# Mutating an antibody Fv against a bacterial DUF1902 protein

The target is a bacterial DUF1902 domain-containing protein, with the sequence: MSAMQKPLLIRVEWDEEAAVWSADSDDIPGLATEASTVDDLTDKLKQMIPELLVLNGIHLAGDIAYEILIRRFDSISAHAA

The starting antibody Fv is: VH: QVQLQQSGPELVRPGASVKMSCKASGYTFTDYEMHWVKQRPGQALEWIGMIIPDSGEVTLNQKFRGKATLNVDKSSNTAYMQLSSLTSEDSAVYYCARKRPYIKYWGQGTTLTVSS VL: DIQMTQSPASLSASVGETVTITCRASENILDVLTWYQQKQGKSPQLLVYNADRLREGVPSRFSGSGSGTQFSLKINSLQPEDFGGYFCQHSVKYPYTFGGGTKLEVK

The predicted pose of the binder on its target:
């Protein structure tokens, strides 16, 4: 990457209702997908990201760098022995 | 629970402006896009645009440039849409909707009536 | 802008029948297609995302299919609560656009 550009940021969250990991990005318009595992999600992202960039007229030199940030909210009872 | 509570119905005259609100609760307001959608009676939905609450960045459908202005107030978790130079064509129900990753949560709608 | 052509515009059917509603996109939208149900006087409700994924709680008699430019929503064994409006929408790029809608009425 000669352009000094940061990696594309992919936000990944556990969707409790659907029991899947969901992905979106402010950097990649149209990116909205999900999978049951992070590994499967990553495989989908590798296919989708180049296609969505092309469809949106976004041209990046060289390899496409991206970063996945995974967030899952949970709580634990204080009464555990 | 995620809730989007929109302001009440508006009856306005042609040429005026109106500002409607969408108060969000049950989630971190700044983490999700807010979208606005128009529906005239018996017609399809039209996407007006969206705002990213954290940055204030707005993307509008070109059809609504000069018509709609989108804003947020992060301190009150409220999104706003102002419609200007109102005509009868602006009479519709207006929805706010949260996206990420999909548009899943909708407000109840605000009915705008523009009449002379 | 991507045009979403939805058909039929209206459809009459009886409880227990199977119906199919179609959407065609004027450009490739991958699988970035959403189906909504809208009952009269109500907000749209998400049914299907990513062309074929049902929202949690949507009955399995609903199914979506398609990719690229051709998409379908199929409703097997219609129930009384299934009558109403149906819309497709793409979100692959801005502006988002909706199909013209299908009004599903009891015969």
């Amino acid at each position: 990457m000669s352009a000094m550009q940061k990696p594309l940021l992919i936000r990944v969250e556990w969707d409790e209702e659907a029991a899947v990991w969901s992905a979106d990005s402010d950097d990649i318009p149209g990116l909205a997908t999900e999978a049951s595992t992070v590994d499967d999600l990553t495989d989908k992202l590798k296919q989708m990201i180049p296609e969505l960039l092309v469809l949106n007229g976004i041209h990046l030199a060289g390899d496409i760098a991206y970063e996945i940030l995974i967030r899952r909210f949970d709580s634990i009872s204080a009464h555990a022995a | 629970q995620v809730q989007l509570q929109q302001s009440g119905p508006e009856l306005v005259r042609p040429g005026a402006s109106v500002k409607m609100s969408c108060k969000a609760s049950g989630y971190t307001f700044t983490d999700y896009e807010m979208h606005w959608v128009k529906q005239r009676p018996g017609q399809a939905l039209e996407w007006i645009g969206m705002i990213i609450p954290d940055s204030g960045e707005v993307t509008l459908n070109q059809k609504f440039r000069g018509k709609a202005t989108l804003n947020v107030d992060k301190s009150s978790n409220t999104a706003y849409m102002q419609l200007s130079s109102l005509t009868s064509e602006d009479s519709a129900v207006y929805y706010c909707a949260r996206k990420r990753p999909y548009i899943k949560y909708w407000g109840q709608g605000t009915t705008l009536t523009v009449s002379s | 802008d991507i045009q979403m052509t939805q058909s039929p515009a209206s459809l009459s059917a009886s409880v227990g029948e199977t119906v199919t509603i179609t959407c065609r996109a004027s450009e490739n939208i991958l699988d970035v297609l959403t189906w909504y149900q809208q009952k009269q006087g109500k907000s749209p409700q998400l049914l299907v995302y990513n062309a074929d994924r049902l929202r949690e709680g949507v009955p399995s008699r609903f199914s979506g299919s398609g990719s690229g430019t051709q998409f379908s929503l199929k409703i097997n064994s219609l129930q009384p609560e299934d009558f109403g409006g149906y819309f497709c929408q793409h979100s692959v790029k801005y502006p988002y656009t909706f199909g013209g809608g299908t009004k599903l009425e009891v015969k």

Binder residues carry the prefix H: (heavy chain) or L: (light chain), and unprefixed residues belong to the target. Numbering runs sequentially along each chain. All structures and binding changes here are computed by a prediction model, and none is measured.

The site is largely acidic. Its strands present Glu13, Asp24 and Glu34 along with Arg11 and Arg71, its loops contribute Glu17, Asp26 and Pro29, and a helical patch offers Glu51, Leu52, Leu55 and Asn56. Each mutant is compared with the working design, the best so far, which is initially the starting Fv.

## Mutant 1: H:E33N

H:Glu33, in CDR-H1, sits close to the like charge of Asp26. Replacing it with asparagine is predicted to strengthen binding, and H:E33N enters the working design.

The new amide hydrogen-bonds to Asp26, so the likely explanation is that a repulsion has become an attraction. Elsewhere, H:Pro101 now packs against Asp24, L:Tyr49 hydrogen-bonds to Glu34, and L:Asn50 bonds to the Ala32 backbone.

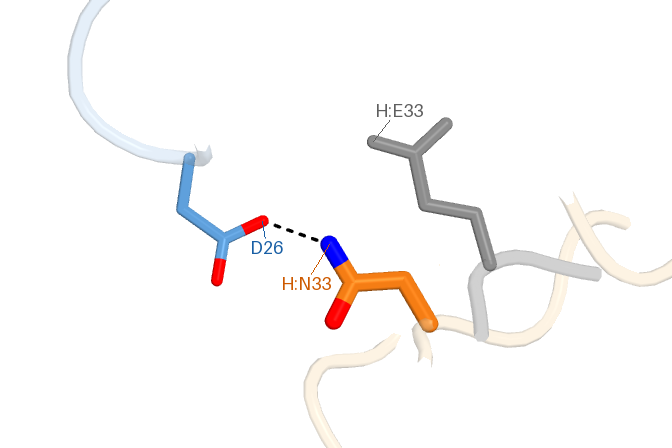
H:E33N beside Asp26, with the old side chain in gray, the new one in orange and target residues in blue. The close-ups each come from a single predicted structure, whose polar contacts are dashed; some don't hold up in repeat predictions, and the text doesn't count them.

## Mutant 2: H:D54S and L:Y49G

H:Asp54, in CDR-H2, has no stable target contact, while the framework residue L:Tyr49 packs against Glu34 and hydrogen-bonds to it. Predicted binding is improved, and both mutations are carried forward.

Neither new residue holds a contact, but H:Tyr102 takes over the packing and hydrogen bond at Glu34, and L:Asn50 bonds to Thr33. H:Pro101 loses Asp24, and H:Lys104 loses a salt bridge to Asp15. Removing one tyrosine may make room for the other, and shedding a negative charge may suit the acidic site, but the effects cannot be separated.

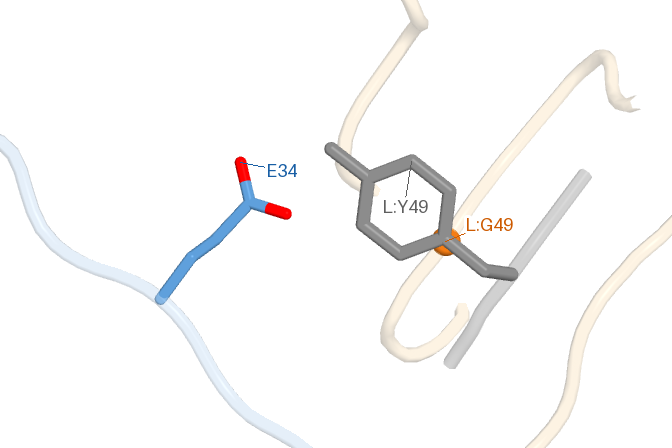
L:Y49G and the target's Glu34.

## Mutant 3: H:N33Q and H:V58I

H:Asn33 hydrogen-bonds to Asp26, and H:Val58 in CDR-H2 makes no lasting contact. With both lengthened, predicted binding is essentially unchanged, so the working design stands.

Glutamine keeps the bond to Asp26, suggesting that either amide can serve. H:Ile58 remains out of contact, and H:Arg100 stops packing against Asp24.

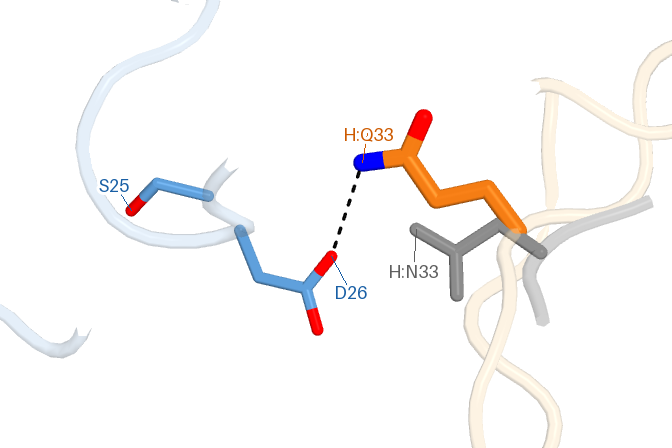
H:N33Q with Ser25 and Asp26.

## Mutant 4: H:Y32K and L:L30V

H:Tyr32, in CDR-H1, rests on Glu13 and hydrogen-bonds to it and to Arg71. L:Leu30, in CDR-L1, lies against Glu51, Leu52 and Leu55. The pair brings a predicted loss and is dropped.

Lysine forms a salt bridge with Glu13 but sits near the positive Arg71. Valine reaches only Glu51, giving up the helix's leucines. H:Arg100 also moves off Arg11, and L:Asn50 loses its bond to Thr33. Lost hydrophobic packing is a plausible cause, though this mutant does not isolate it.

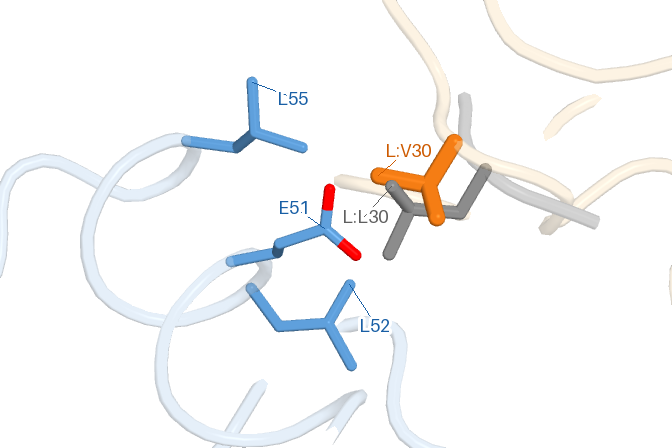
L:L30V facing Glu51, Leu52 and Leu55.

## Mutant 5: H:Y32Q and L:E56N

H:Tyr32, the partner of Glu13 and Arg71, changes together with L:Glu56, which packs against Glu17 from CDR-L2. Predicted binding is reduced, and neither mutation is kept.

H:Gln32 only grazes Glu13, while L:Asn56 hydrogen-bonds to the Glu17 backbone. H:Arg100 no longer packs on Arg11, and L:Asn50 leaves Thr33. The new backbone bond may be too little to repay these losses.

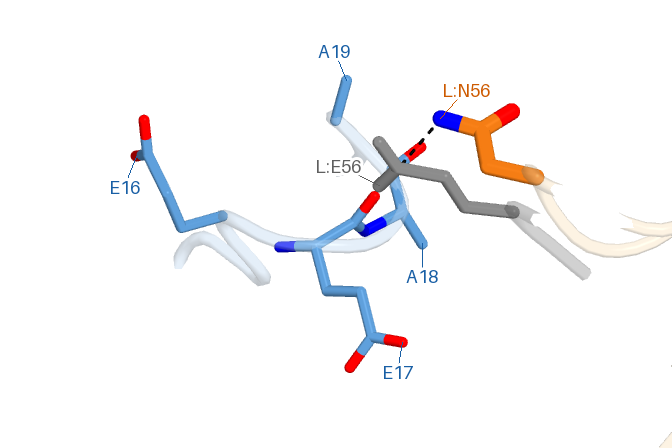
L:E56N beside Glu16, Glu17, Ala18 and Ala19.

## Mutant 6: H:I52K, L:L30I and L:R53M

H:Ile52 in CDR-H2 packs against Asp26, L:Leu30 covers the helical patch, and L:Arg53 in CDR-L2 lies on Glu34 and forms a salt bridge with it. These mutations are together predicted to weaken binding and are set aside.

H:Lys52 gains a salt bridge to Asp26, and L:Ile30 keeps the leucine's partners. L:Met53 still packs on Glu34 but cannot pair with its charge. H:Tyr32 loses its packing on Glu13, and L:Asn50 its bond to Thr33. The missing Glu34 salt bridge is one possible cause among several.

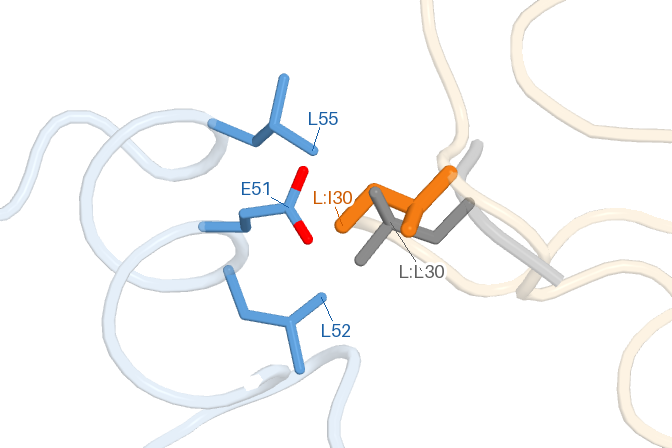
L:L30I against Glu51, Leu52 and Leu55.

## Mutant 7: H:E57D, L:D31I and L:G49T

H:Glu57 in CDR-H2 and L:Gly49 have no steady partners, and L:Asp31 in CDR-L1 just brushes Met48. The result is a predicted gain, and all three mutations join the working design.

None of the new side chains contacts the target consistently. H:Pro101 regains Asp24, while H:Tyr102 loses its packing on Glu34 and L:Asn50 leaves Thr33. These contacts do not explain the gain, though removing another negative charge might help.

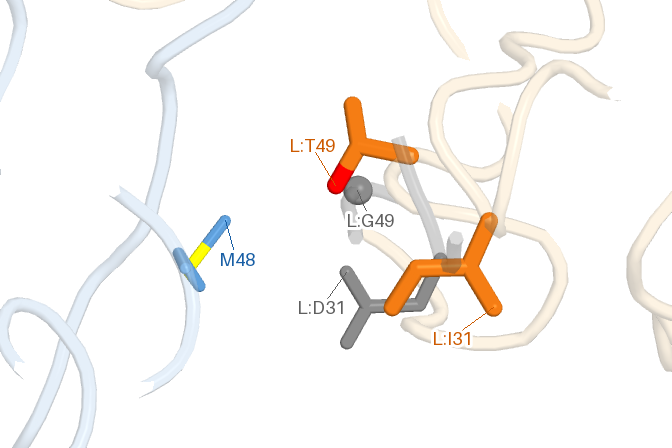
L:D31I and L:G49T, shown with Met48.

## Mutant 8: H:I52T

H:Ile52 packs against Asp26. Substituting the smaller, polar threonine makes no appreciable difference to predicted binding, and the working design keeps isoleucine.

H:Thr52 has no stable contact, so the packing at this position probably contributes little.

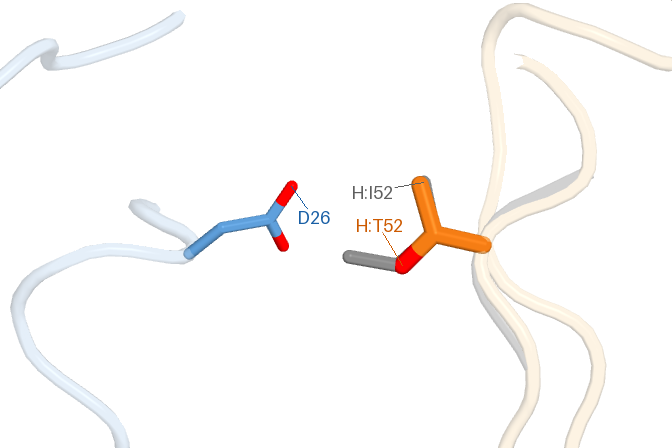
H:I52T near Asp26.

## Mutant 9: L:V32L

L:Val32, in CDR-L1, makes only glancing contact with Gly30 and Leu52. Predicted binding stays level with leucine in its place, and the mutation is not adopted.

The longer side chain packs against Leu52, L:Val92 packs against Leu55, and L:Asn50 recovers its bond to Thr33. Added contacts evidently need not produce a predicted gain.

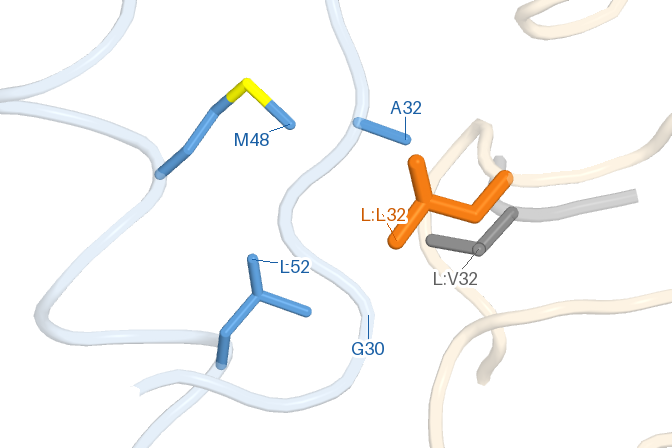
L:V32L among Gly30, Ala32, Met48 and Leu52.

## Mutant 10: H:N33L and L:E56M

H:Asn33 bonds to Asp26, and L:Glu56 now lies against both Glu17 and Ala18. Making both hydrophobic causes a large predicted loss, and the mutant is discarded.

H:Leu33 hardly reaches Asp26 and cannot hydrogen-bond to it, while L:Met56 retains only Ala18. H:Tyr32 and H:Arg100 lose their packing on Glu13 and Arg11, respectively, and L:Arg53 comes near the like charge of Lys44. Depriving Asp26 of its polar partner is a likely contributor, although L:E56M may share the blame.

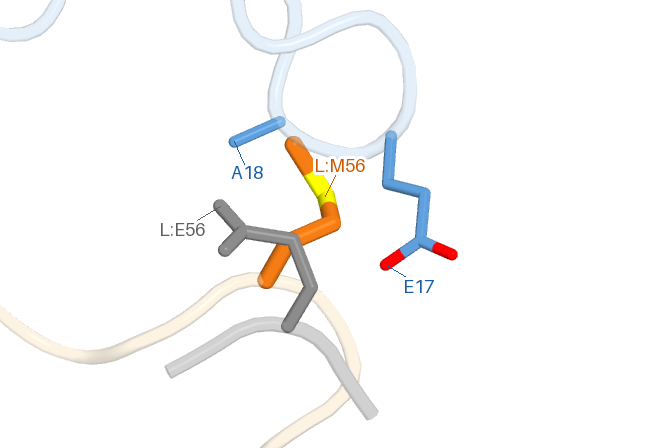
L:E56M beside Glu17 and Ala18.

## Mutant 11: H:N33Q, L:N28S and L:S91T

Alongside H:Asn33, the partner of Asp26, two marginal residues change: L:Asn28 in CDR-L1 skims Leu55, and L:Ser91 in CDR-L3 skims Gly30. Predicted binding is about the same, leaving the working design as it is.

Glutamine again bonds to Asp26, and the light-chain contacts remain faint. These conservative mutations appear to preserve the existing chemistry.

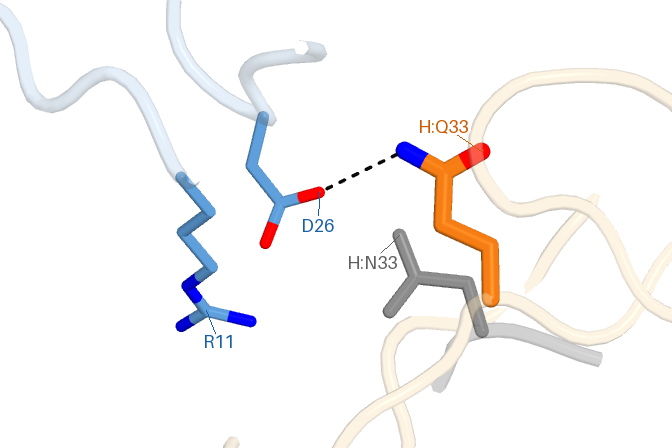
H:N33Q with Arg11 and Asp26.

## Mutant 12: H:Y32K

H:Tyr32, which packs against Glu13 and hydrogen-bonds to it, now becomes lysine with no accompanying mutation. The prediction shows neither gain nor loss, and tyrosine stays.

H:Lys32 forms a salt bridge with Glu13 but approaches Arg71, while H:Arg100 is no longer close to that arginine. The attractions and repulsions may roughly balance. This points toward L:L30V as the cause of the predicted loss in mutant 4, although the working design has changed since then.

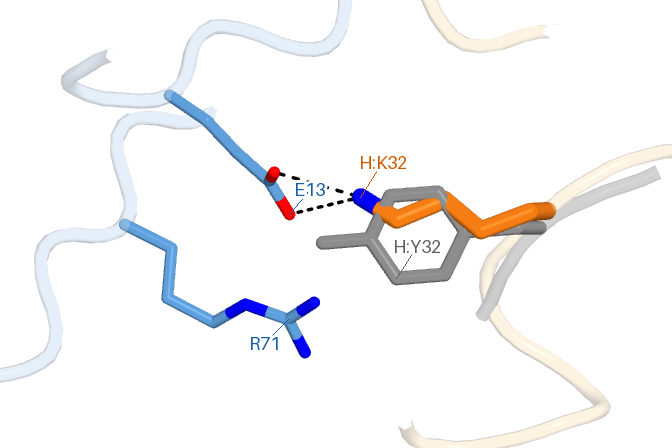
H:Y32K with Glu13 and Arg71.

## Mutant 13: H:N33Y

H:Asn33 offers Asp26 a compact hydrogen-bond donor. Tyrosine here is predicted to weaken binding sharply and is rejected.

H:Tyr33 both bonds to Asp26 and packs against it, and L:Val92 gains Leu55. However, H:Tyr32 loses its packing on Glu13, and H:Tyr102 loses its bond to Glu34. The bulky ring probably shifts the surrounding interface, so this position seems to need the right size as well as a donor.

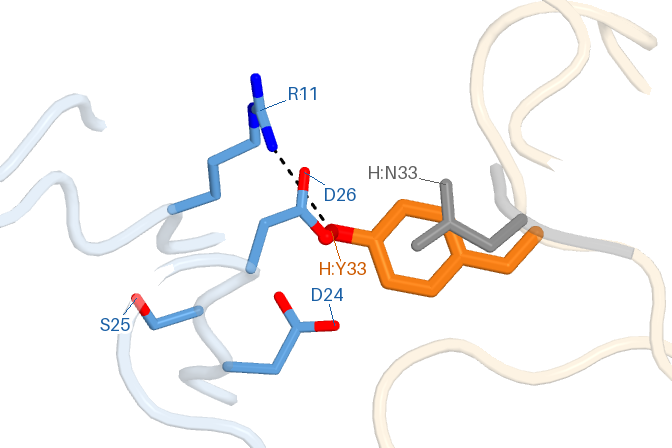
H:N33Y near Arg11, Asp24, Ser25 and Asp26.

## Mutant 14: H:P101K, H:Y102E and L:V92I

In CDR-H3, H:Pro101 packs against Ser22, Asp24 and Ala32, while H:Tyr102 rests on Ala32 and bonds to Glu34. The backbone of L:Val92, in CDR-L3, hydrogen-bonds to Asn56. Predicted binding is greatly reduced, and the working design is retained.

The model cannot place this mutant reliably, so its contacts are unknown. Losing proline's rigidity and putting a carboxylate near Glu34 could both be disruptive, but no one mutation can be singled out.

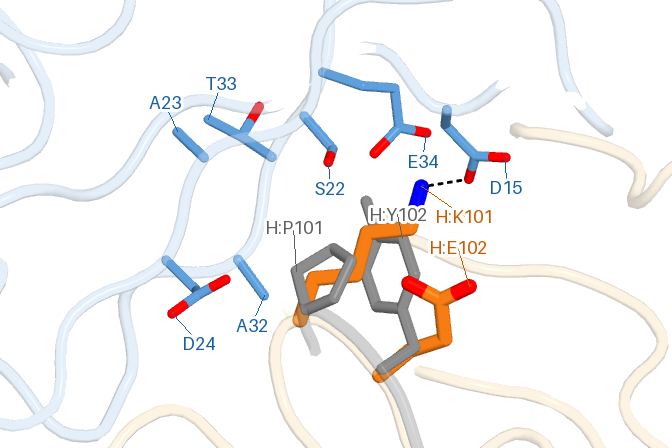
H:P101K and H:Y102E, shown with Asp15, Ser22, Ala23, Asp24, Ala32, Thr33 and Glu34.

## Mutant 15: H:Y102R

H:Tyr102, which packs on Ala32 and bonds to Glu34, is exchanged for arginine alone. A large predicted loss follows, so tyrosine remains.

H:Arg102 makes a salt bridge with Glu34 but gives up the packing on Ala32. The ring's fit probably matters more than a complementary charge, especially as L:Arg53 and L:Arg55 already pair with Glu34.

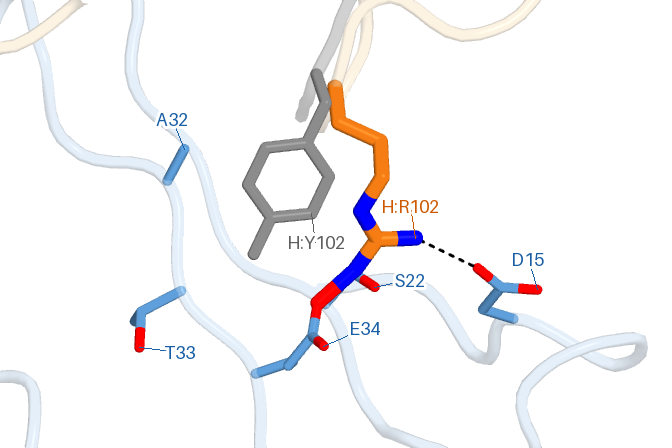
H:Y102R with Asp15, Ser22, Ala32, Thr33 and Glu34.

## Mutant 16: L:R55H

L:Arg55, in CDR-L2, forms a salt bridge with Glu34. With histidine there, predicted binding is reduced, and the mutation is not carried forward.

L:His55 has no lasting contact, and H:Tyr32 loses its packing on Glu13. Shorter and mostly uncharged, histidine probably cannot replace the arginine's ion pair.

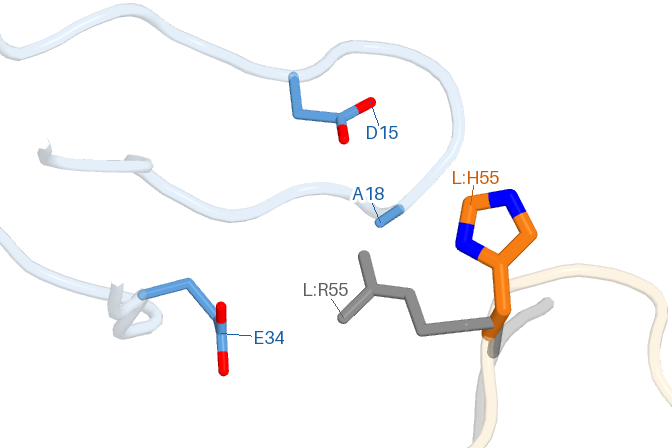
L:R55H with Asp15, Ala18 and Glu34.

## Mutant 17: H:Y32K and L:V32L

H:Tyr32 lies on Glu13 and bonds to it, while L:Val32 lightly touches Gly30 and Leu52. Combining these previously tested mutations leaves predicted binding effectively unchanged, and neither is adopted.

Lysine again pairs with Glu13 close to Arg71, leucine now packs on Gly30, and H:Arg100 draws away from Arg11 and Arg71. Both mutations seem as neutral together as apart.

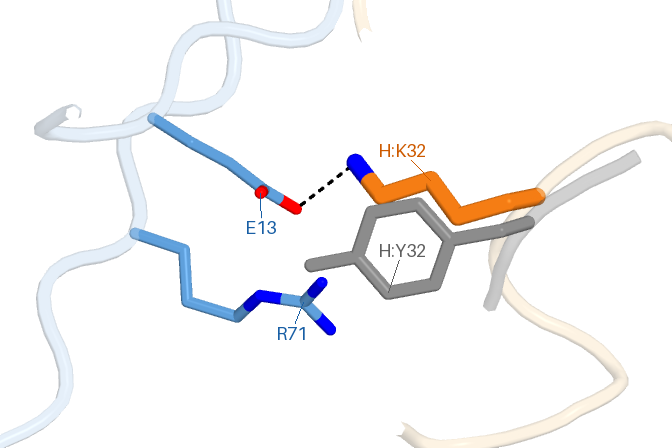
H:Y32K alongside Glu13 and Arg71.

## Mutant 18: L:S91D and L:Y94L

In CDR-L3, L:Ser91 grazes Gly30 and L:Tyr94 packs against Pro29. The double mutation is predicted to weaken binding and is dropped.

L:Asp91 makes a backbone-to-backbone hydrogen bond with Gly30, while L:Leu94 leaves Pro29 and only brushes Asn56. Aromatic rings pack well against proline, so that loss may matter, as may the added negative charge.

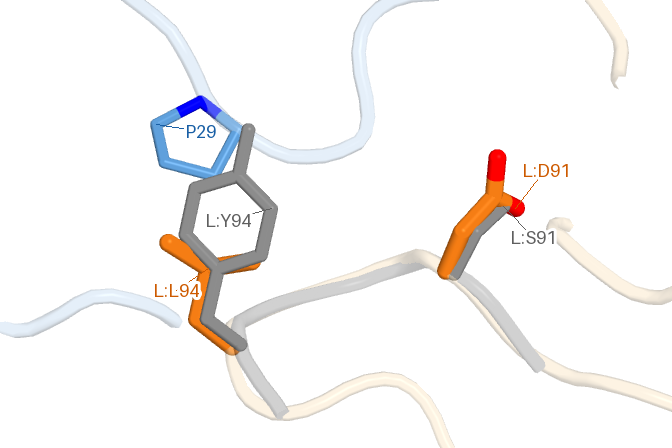
L:S91D and L:Y94L near Pro29.

## The final design

The best design is mutant 7, which differs from the start by H:E33N, H:D54S, H:E57D, L:D31I and L:Y49T. Its predicted binding is greatly improved over the starting Fv, and its interface is modelled with confidence.

Its sequences are: VH: QVQLQQSGPELVRPGASVKMSCKASGYTFTDYNMHWVKQRPGQALEWIGMIIPSSGDVTLNQKFRGKATLNVDKSSNTAYMQLSSLTSEDSAVYYCARKRPYIKYWGQGTTLTVSS VL: DIQMTQSPASLSASVGETVTITCRASENILIVLTWYQQKQGKSPQLLVTNADRLREGVPSRFSGSGSGTQFSLKINSLQPEDFGGYFCQHSVKYPYTFGGGTKLEVK

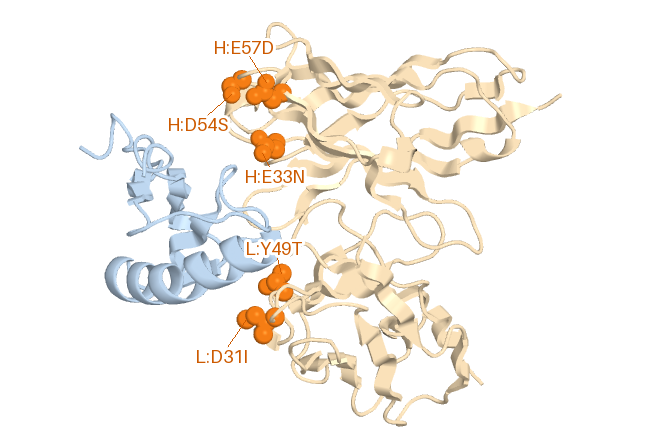
The final complex, with the target in pale blue, the binder in pale orange and the side chains that differ from the start as orange spheres.

## What this target wants from a binder

The predictions favor a compact, neutral hydrogen-bond donor at H:33, facing Asp26. Asparagine or glutamine fits, whereas glutamate, tyrosine and probably leucine do not. Around Glu34, they favor tyrosine at H:102, packed on Ala32, and arginine at L:55 and possibly L:53. Glu13 accepts tyrosine or lysine at H:32.

The modelled interface also rests on H:Pro101 against the strands, L:Tyr94 against Pro29, and a side chain at L:30 long enough to reach Leu52 and Leu55, though these were changed only in combinations. The salt bridges from H:Asp31 to Arg71, H:Arg100 to Glu13 and Asp24, and H:Lys104 to Glu17 are present in both the starting and final designs but remain untested. H:52 and L:32 tolerate modest changes.

Overall, the predictions favor less negative charge near this acidic site, but not positive charge at any price. They argue against trading the H:102 ring for a salt bridge, crowding H:33, or removing the arginine at L:55.